# Tuning a helical minibinder against a FlbD family protein

The target is a bacterial flagellar protein of the FlbD family.

Target sequence: MIKLTRLNGSELYLNQDLIKSIEEKPDTTIELINGDRILVREQPDEIIDRIIAFRLRIVRLAGGDAQTTQSNVKSTNSFSFFPYF

Starting binder: PSLAEHRRRFRREFPWLGRLGRRLMRVAAEQGFSERTGRAVVADIYETPFMLWLAEEKRREAERAAQ

The binder has three helices. The first, with the loop after it, reaches the target's Lys20, Ile33, Phe81 and Phe82. The second lies along a target helix bearing Ile48, Ile51, Ile52 and Leu56, and the third touches the target's Asp17, Arg55, Phe82 and Phe85.

All structures and binding outcomes here are computed, not measured. Each variant is compared with the parent sequence, the best design up to that point.

## 1. E13D + L24M + E56L

The binder's Glu13 forms a salt bridge with target Lys20, Leu24 packs against target Ile52, and Glu56 has no stable contact. Predicted binding goes down sharply. No reliable pose emerges, and the three effects cannot be separated.

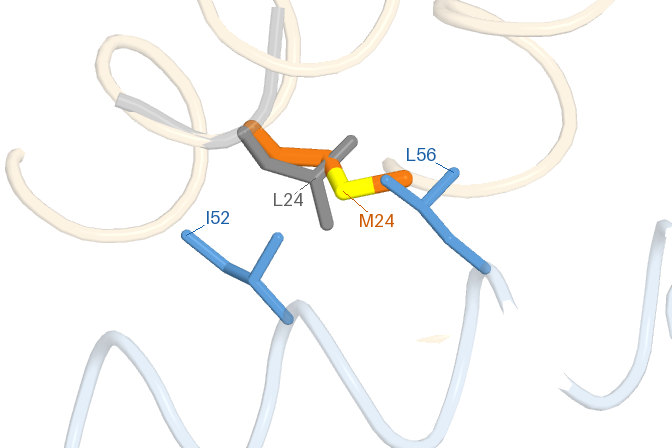
L24M near Ile52 and Leu56, with the old side chain gray, the new one orange and target residues blue. The close-ups each come from a single predicted structure, whose polar contacts are dashed; some don't hold up in repeat predictions, and the text doesn't count them.

## 2. L20I + F33E

Binder Leu20 rests on the target's Ile48 and Ile51, while Phe33 covers its Leu56, Val59 and Arg60. Computed binding goes far down, leaving no trustworthy pose. Placing a charge against a largely hydrophobic patch is a plausible cause, though isoleucine's different branching could also contribute.

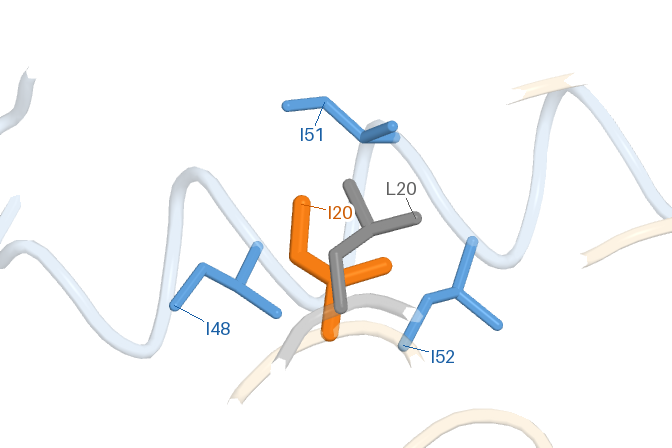
L20I beside target Ile48, Ile51 and Ile52.

## 3. Y46F

Tyr46, on the binder's third helix, packs against target Phe82 and Phe85. Removing its hydroxyl sends predicted binding down. Phe46 holds no lasting contact, so the hydroxyl may help position the ring in this setting.

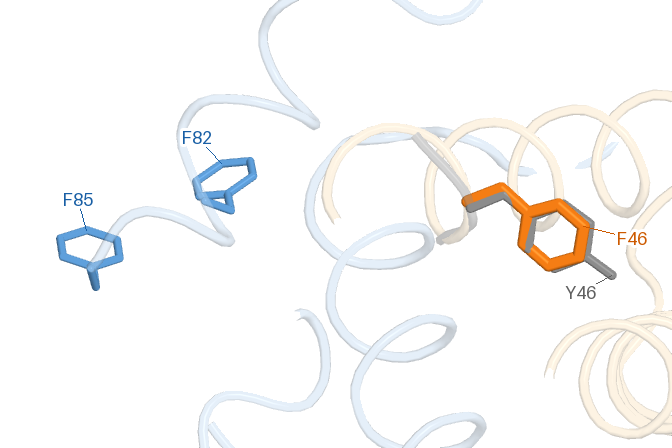
Y46F with target Phe82 and Phe85.

## 4. L24A

Leu24 sits on the binder's second helix, against target Ile52. With alanine there, modelled binding goes down steeply. Ala24 still touches Ile52, as Leu20 now does too, but a methyl group probably fills the space much less well.

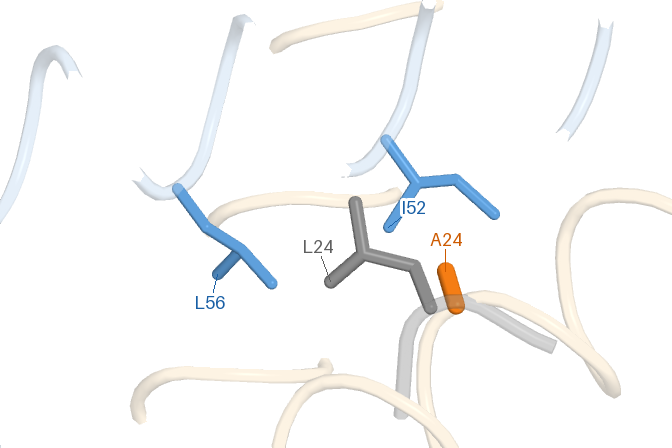
L24A facing target Ile52 and Leu56.

## 5. W16T + P49T

Binder Trp16 packs on the target's Ile19, Ile22 and Ile51 and hydrogen-bonds to the backbone of its Lys20. Pro49 touches target Asp17. Computed binding goes down. Both threonines only graze the target, and losing the large indole ring seems the likelier cause, although it is not tested alone.

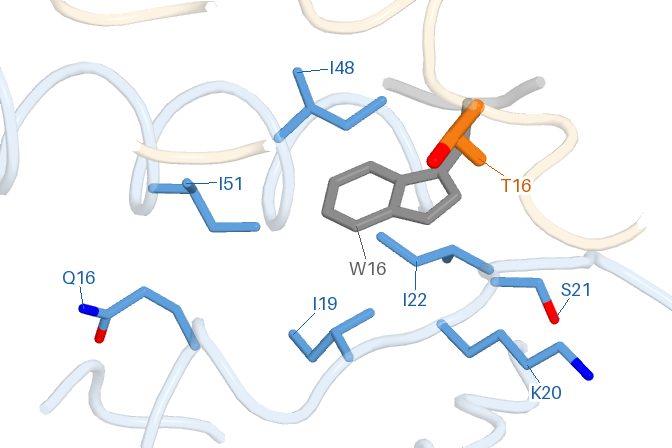
W16T among target residues including Ile19, Lys20, Ile22 and Ile51.

## 6. L52N + W53M

On the binder's third helix, Leu52 lies against target Asp17 and Trp53 brushes target Ile33. Predicted binding goes up, and this variant becomes the parent sequence.

Neither new residue has a stable contact. The pose shifts, bringing binder Leu20 onto Ile52 and Trp16 onto Lys20. The benefit may come from that reseating, or from taking a hydrophobic side chain away from a carboxylate.

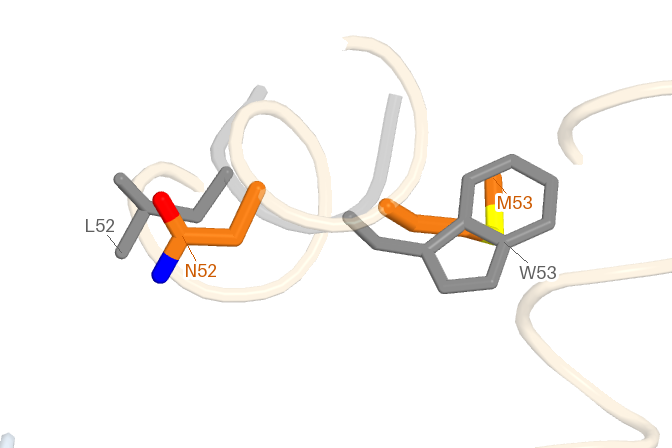
L52N + W53M, with the old binder overlaid on the new pose and no target residue near enough to draw.

## 7. V41I

Binder Val41 just reaches the target's Arg55 and Val59. Computed binding holds about level. The longer isoleucine packs against both, but the added contact brings no clear benefit.

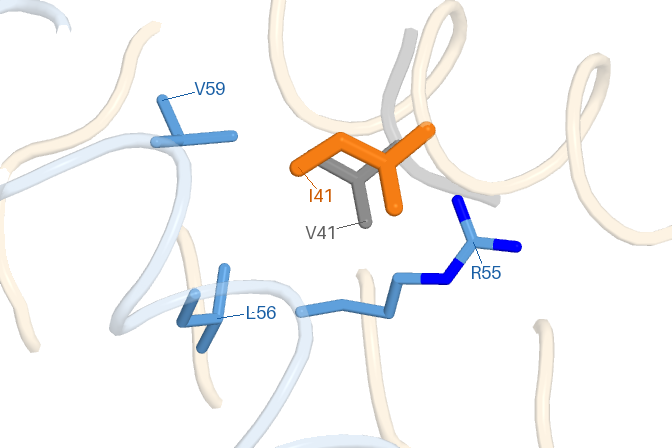
V41I next to target Arg55, Leu56 and Val59.

## 8. R19I

Arg19, on the binder's second helix, forms a salt bridge with target Asp45. Predicted binding hardly moves. Isoleucine packs on target Ile48 instead, so either the bridge matters little or the packing makes up for it.

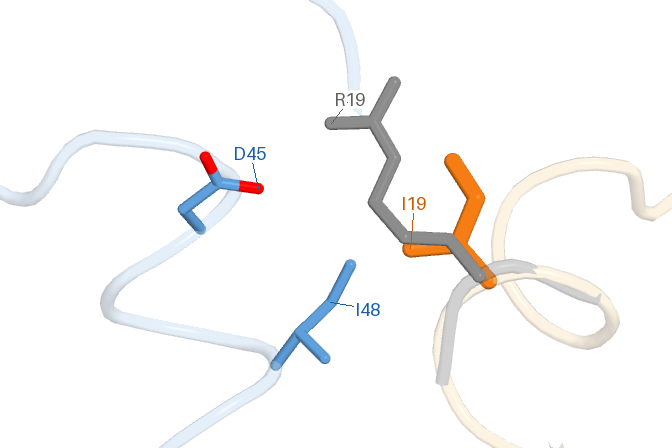
R19I with target Asp45 and Ile48.

## 9. M51H

In the parent sequence, Met51 leans on target Phe82. Modelled binding stays much the same with histidine. The new residue makes no steady contact, suggesting that the methionine's was dispensable.

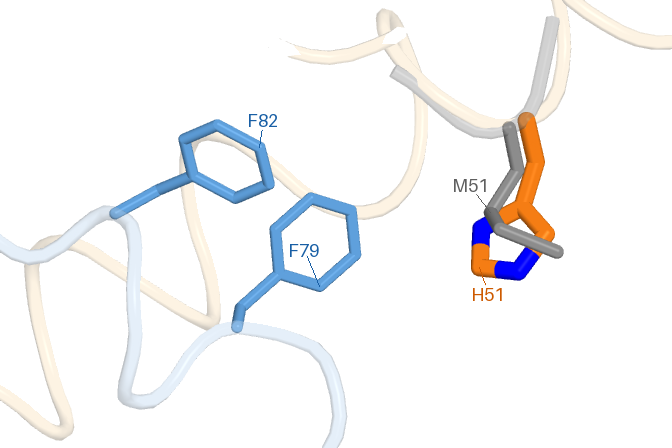
M51H near target Phe79 and Phe82.

## 10. R23K

Binder Arg23 pairs with the target's Asp45 and Asp49 and packs on its Ile52. There is little change in computed binding. Lysine keeps the Asp49 bridge and the Ile52 contact, which appears to be enough.

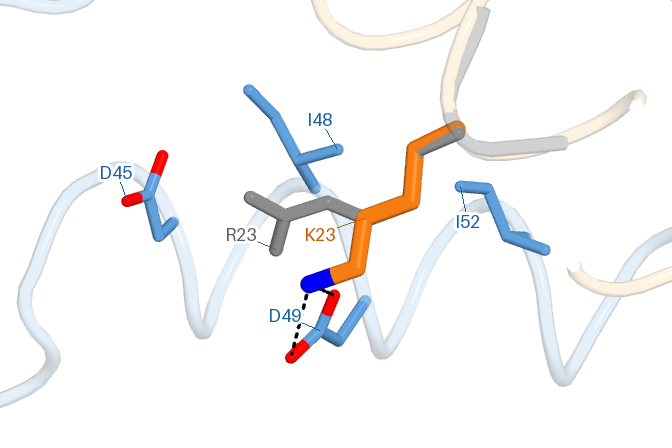
R23K beside target Asp45, Ile48, Asp49 and Ile52.

## 11. W16Y + L20Y + S34N

Binder Trp16 spans the target's Ile19 to Ile22, Leu20 nestles among its Ile48, Ile51 and Ile52, and Ser34 makes a backbone hydrogen bond with its Asp65. Predicted binding goes down heavily, and the pose becomes uncertain. A bulky, polar-tipped tyrosine may crowd the isoleucines, but any of the three substitutions could be responsible.

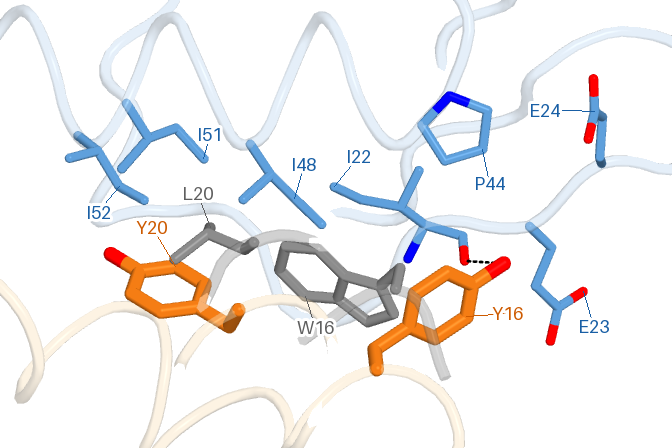
W16Y + L20Y among target residues including Ile22, Ile48, Ile51 and Ile52.

## 12. M25I + D44Y

Binder Met25 has no consistent contact, while Asp44 forms a salt bridge with target Arg55. Down goes computed binding. Ile25 grazes target Tyr84, and Tyr44 packs on Arg55 without complementing its charge. The lost bridge is the more obvious suspect, though not isolated.

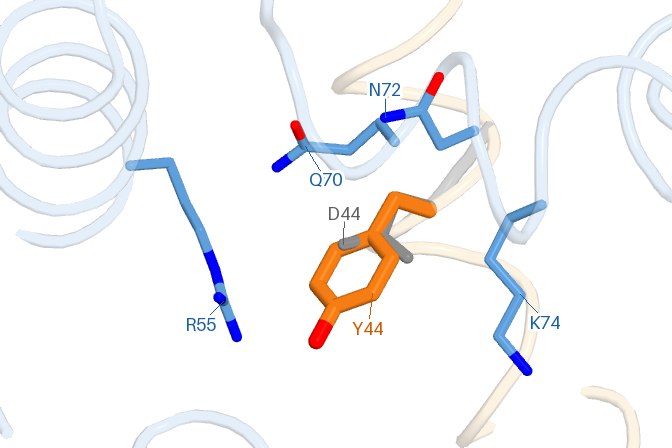
D44Y near target Arg55, Gln70, Asn72 and Lys74.

## 13. R19H

Histidine replaces the binder arginine that pairs with target Asp45. Predicted binding is essentially unchanged. His19 only skims target Ile48, so the bridge seems expendable even without much packing to replace it.

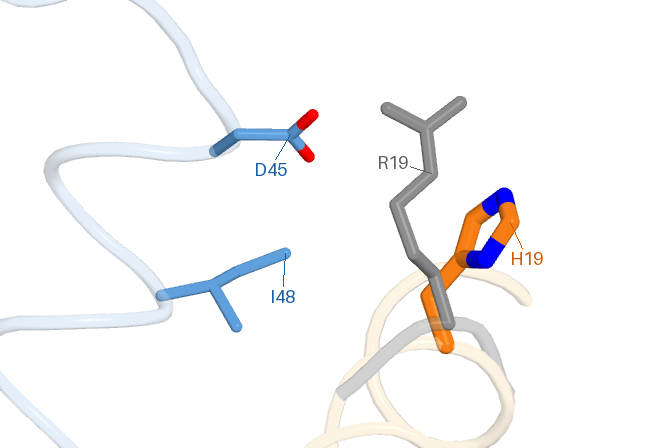
R19H with target Asp45 and Ile48.

## 14. P49S

Pro49, in the binder's third helix, has no stable contact in the current parent sequence. Modelled binding goes up, and the serine is carried forward.

Ser49 only lightly touches target Asp17, while binder Glu13 and Phe14 regain their contacts with Lys20. Proline lacks the backbone NH used in helical hydrogen bonding, so serine may help by letting the helix settle.

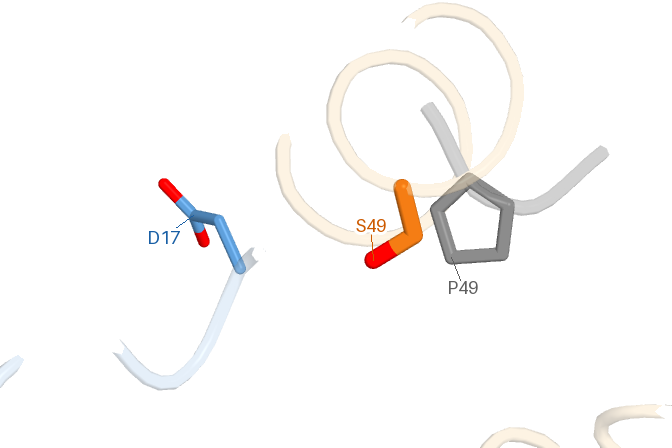
P49S beside target Asp17.

## 15. R19L + V41I

Binder Arg19 now bridges to target Asp45 and packs on Ile48, while Val41 touches target Arg55. The pair leaves computed binding about where it was. Leu19 keeps the Ile48 contact and Ile41 adds Val59, again suggesting that both positions are tolerant.

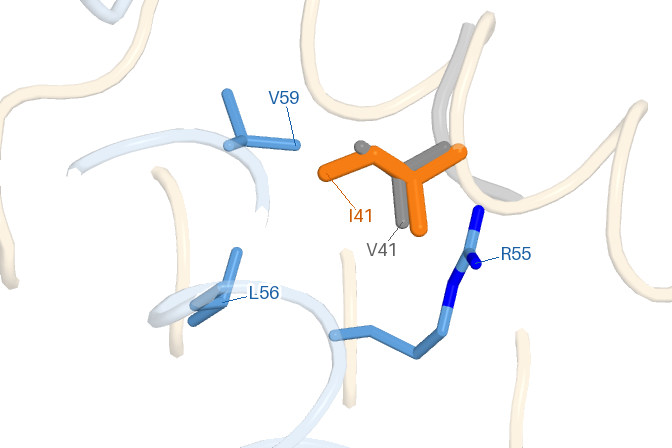
V41I against target Arg55, Leu56 and Val59.

## 16. R19L + V41I + Y46F

The same pair, at the positions facing target Asp45, Ile48 and Arg55, is joined by a substitution of binder Tyr46, which packs on target Phe82 and Phe85. Predicted binding goes down. Phe46 retains Phe85 but loses Phe82. Since the pair alone was neutral, the drop points to Y46F in this background.

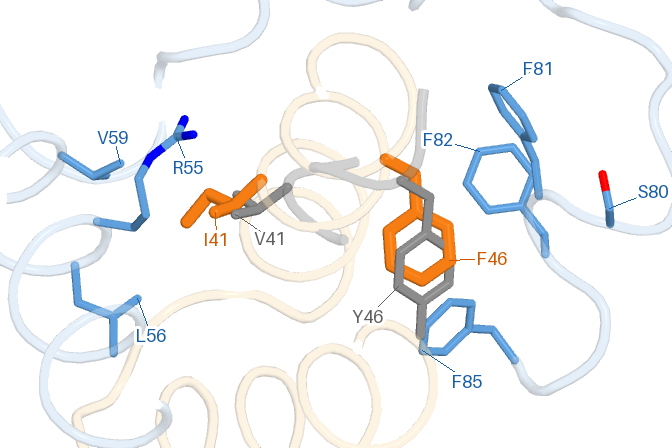
V41I + Y46F with target residues including Arg55, Val59, Phe82 and Phe85.

## 17. F14L

Phe14, in the binder's first loop, packs on the target's Lys20 and Ile33. With leucine, computed binding goes down. Leu14 reaches only Lys20, the pose shifts, and binder Glu13 loses its salt bridge to that lysine. The smaller side chain may leave Ile33 poorly covered.

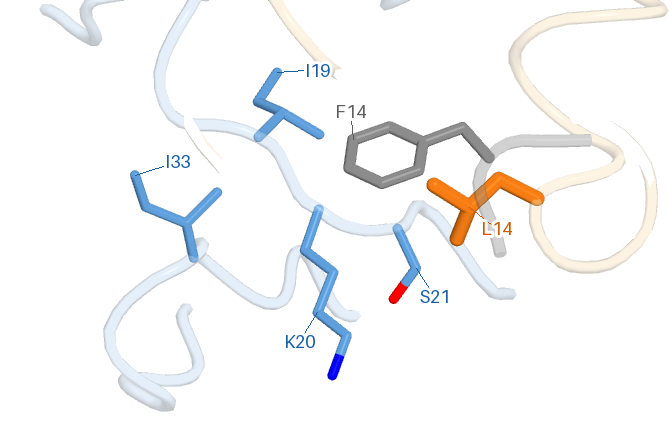
F14L near target Ile19, Lys20, Ser21 and Ile33.

## 18. F14L + Y46F + M53W

Binder Phe14 contacts the target's Lys20 and Ile33, Tyr46 contacts its Phe82 and Phe85, and Met53 scarcely reaches its Ile33. Predicted binding goes up, and all three substitutions are kept.

Leu14 touches Lys20, Phe46 packs on Phe82, and the restored Trp53 packs on Ile33. F14L and Y46F each lowered predicted binding alone, so context matters. Tryptophan may supply the Ile33 cover that leucine gives up, but M53W is never tested by itself, and the contacts do not fully explain the gain.

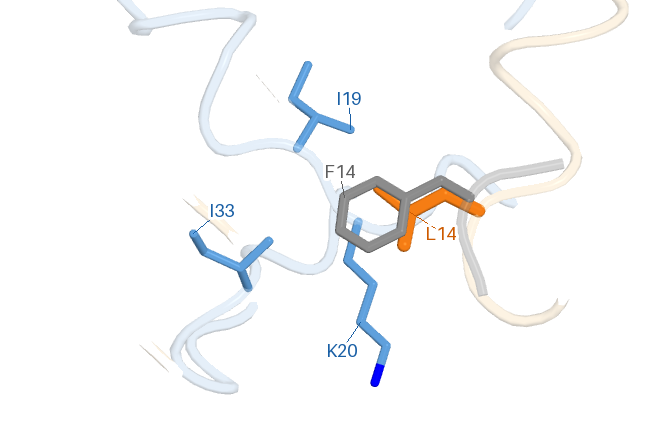
F14L with target Ile19, Lys20 and Ile33.

## The resulting design

Variant 18 is the best overall, differing from the start by F14L + Y46F + P49S + L52N. Its computed binding is far higher than the starting design's, and its interface is predicted with confidence.

Final binder: PSLAEHRRRFRRELPWLGRLGRRLMRVAAEQGFSERTGRAVVADIFETSFMNWLAEEKRREAERAAQ

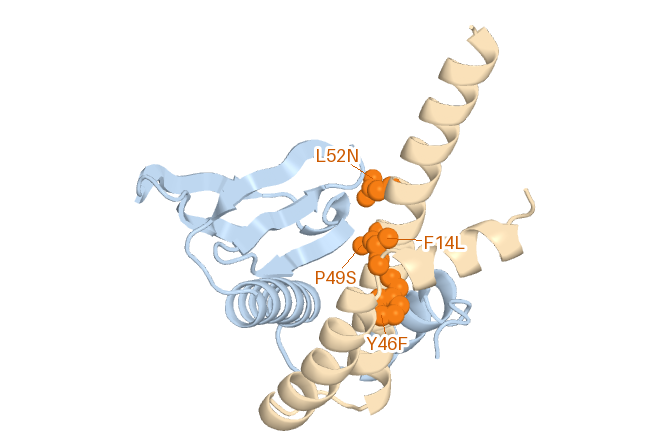
The final complex, with the target pale blue, the binder pale orange and side chains that differ from the start as orange spheres.

## What this target wants

The predictions favor a hydrophobic face against the target's Ile48, Ile51, Ile52, Leu56 and Val59, supplied by binder Leu20, Leu24, Val27, Ala28 and Phe33. Leu24 has the most direct support. Binder Trp16 adds a large ring against Ile19, Ile22 and Ile51, plus a hydrogen bond to the target backbone.

Around that core, the favored designs keep complementary charges: acidic binder residues at 13 and 44 for target Lys20 and Arg55, and arginine or lysine at 23 for target Asp49. They have serine rather than proline at binder position 49, asparagine at 52, and an aromatic ring at 46 for target Phe82. Target Ile33 appears to want aromatic cover, from binder position 14 or 53. Binder positions 19, 41 and 51 tolerate the substitutions tried.

The predictions argue against shrinking Leu24, or making F14L or Y46F in isolation. More tentatively, since the evidence comes from combined substitutions, they disfavor replacing Trp16 or Leu20, putting a charge at position 33, and giving up Asp44.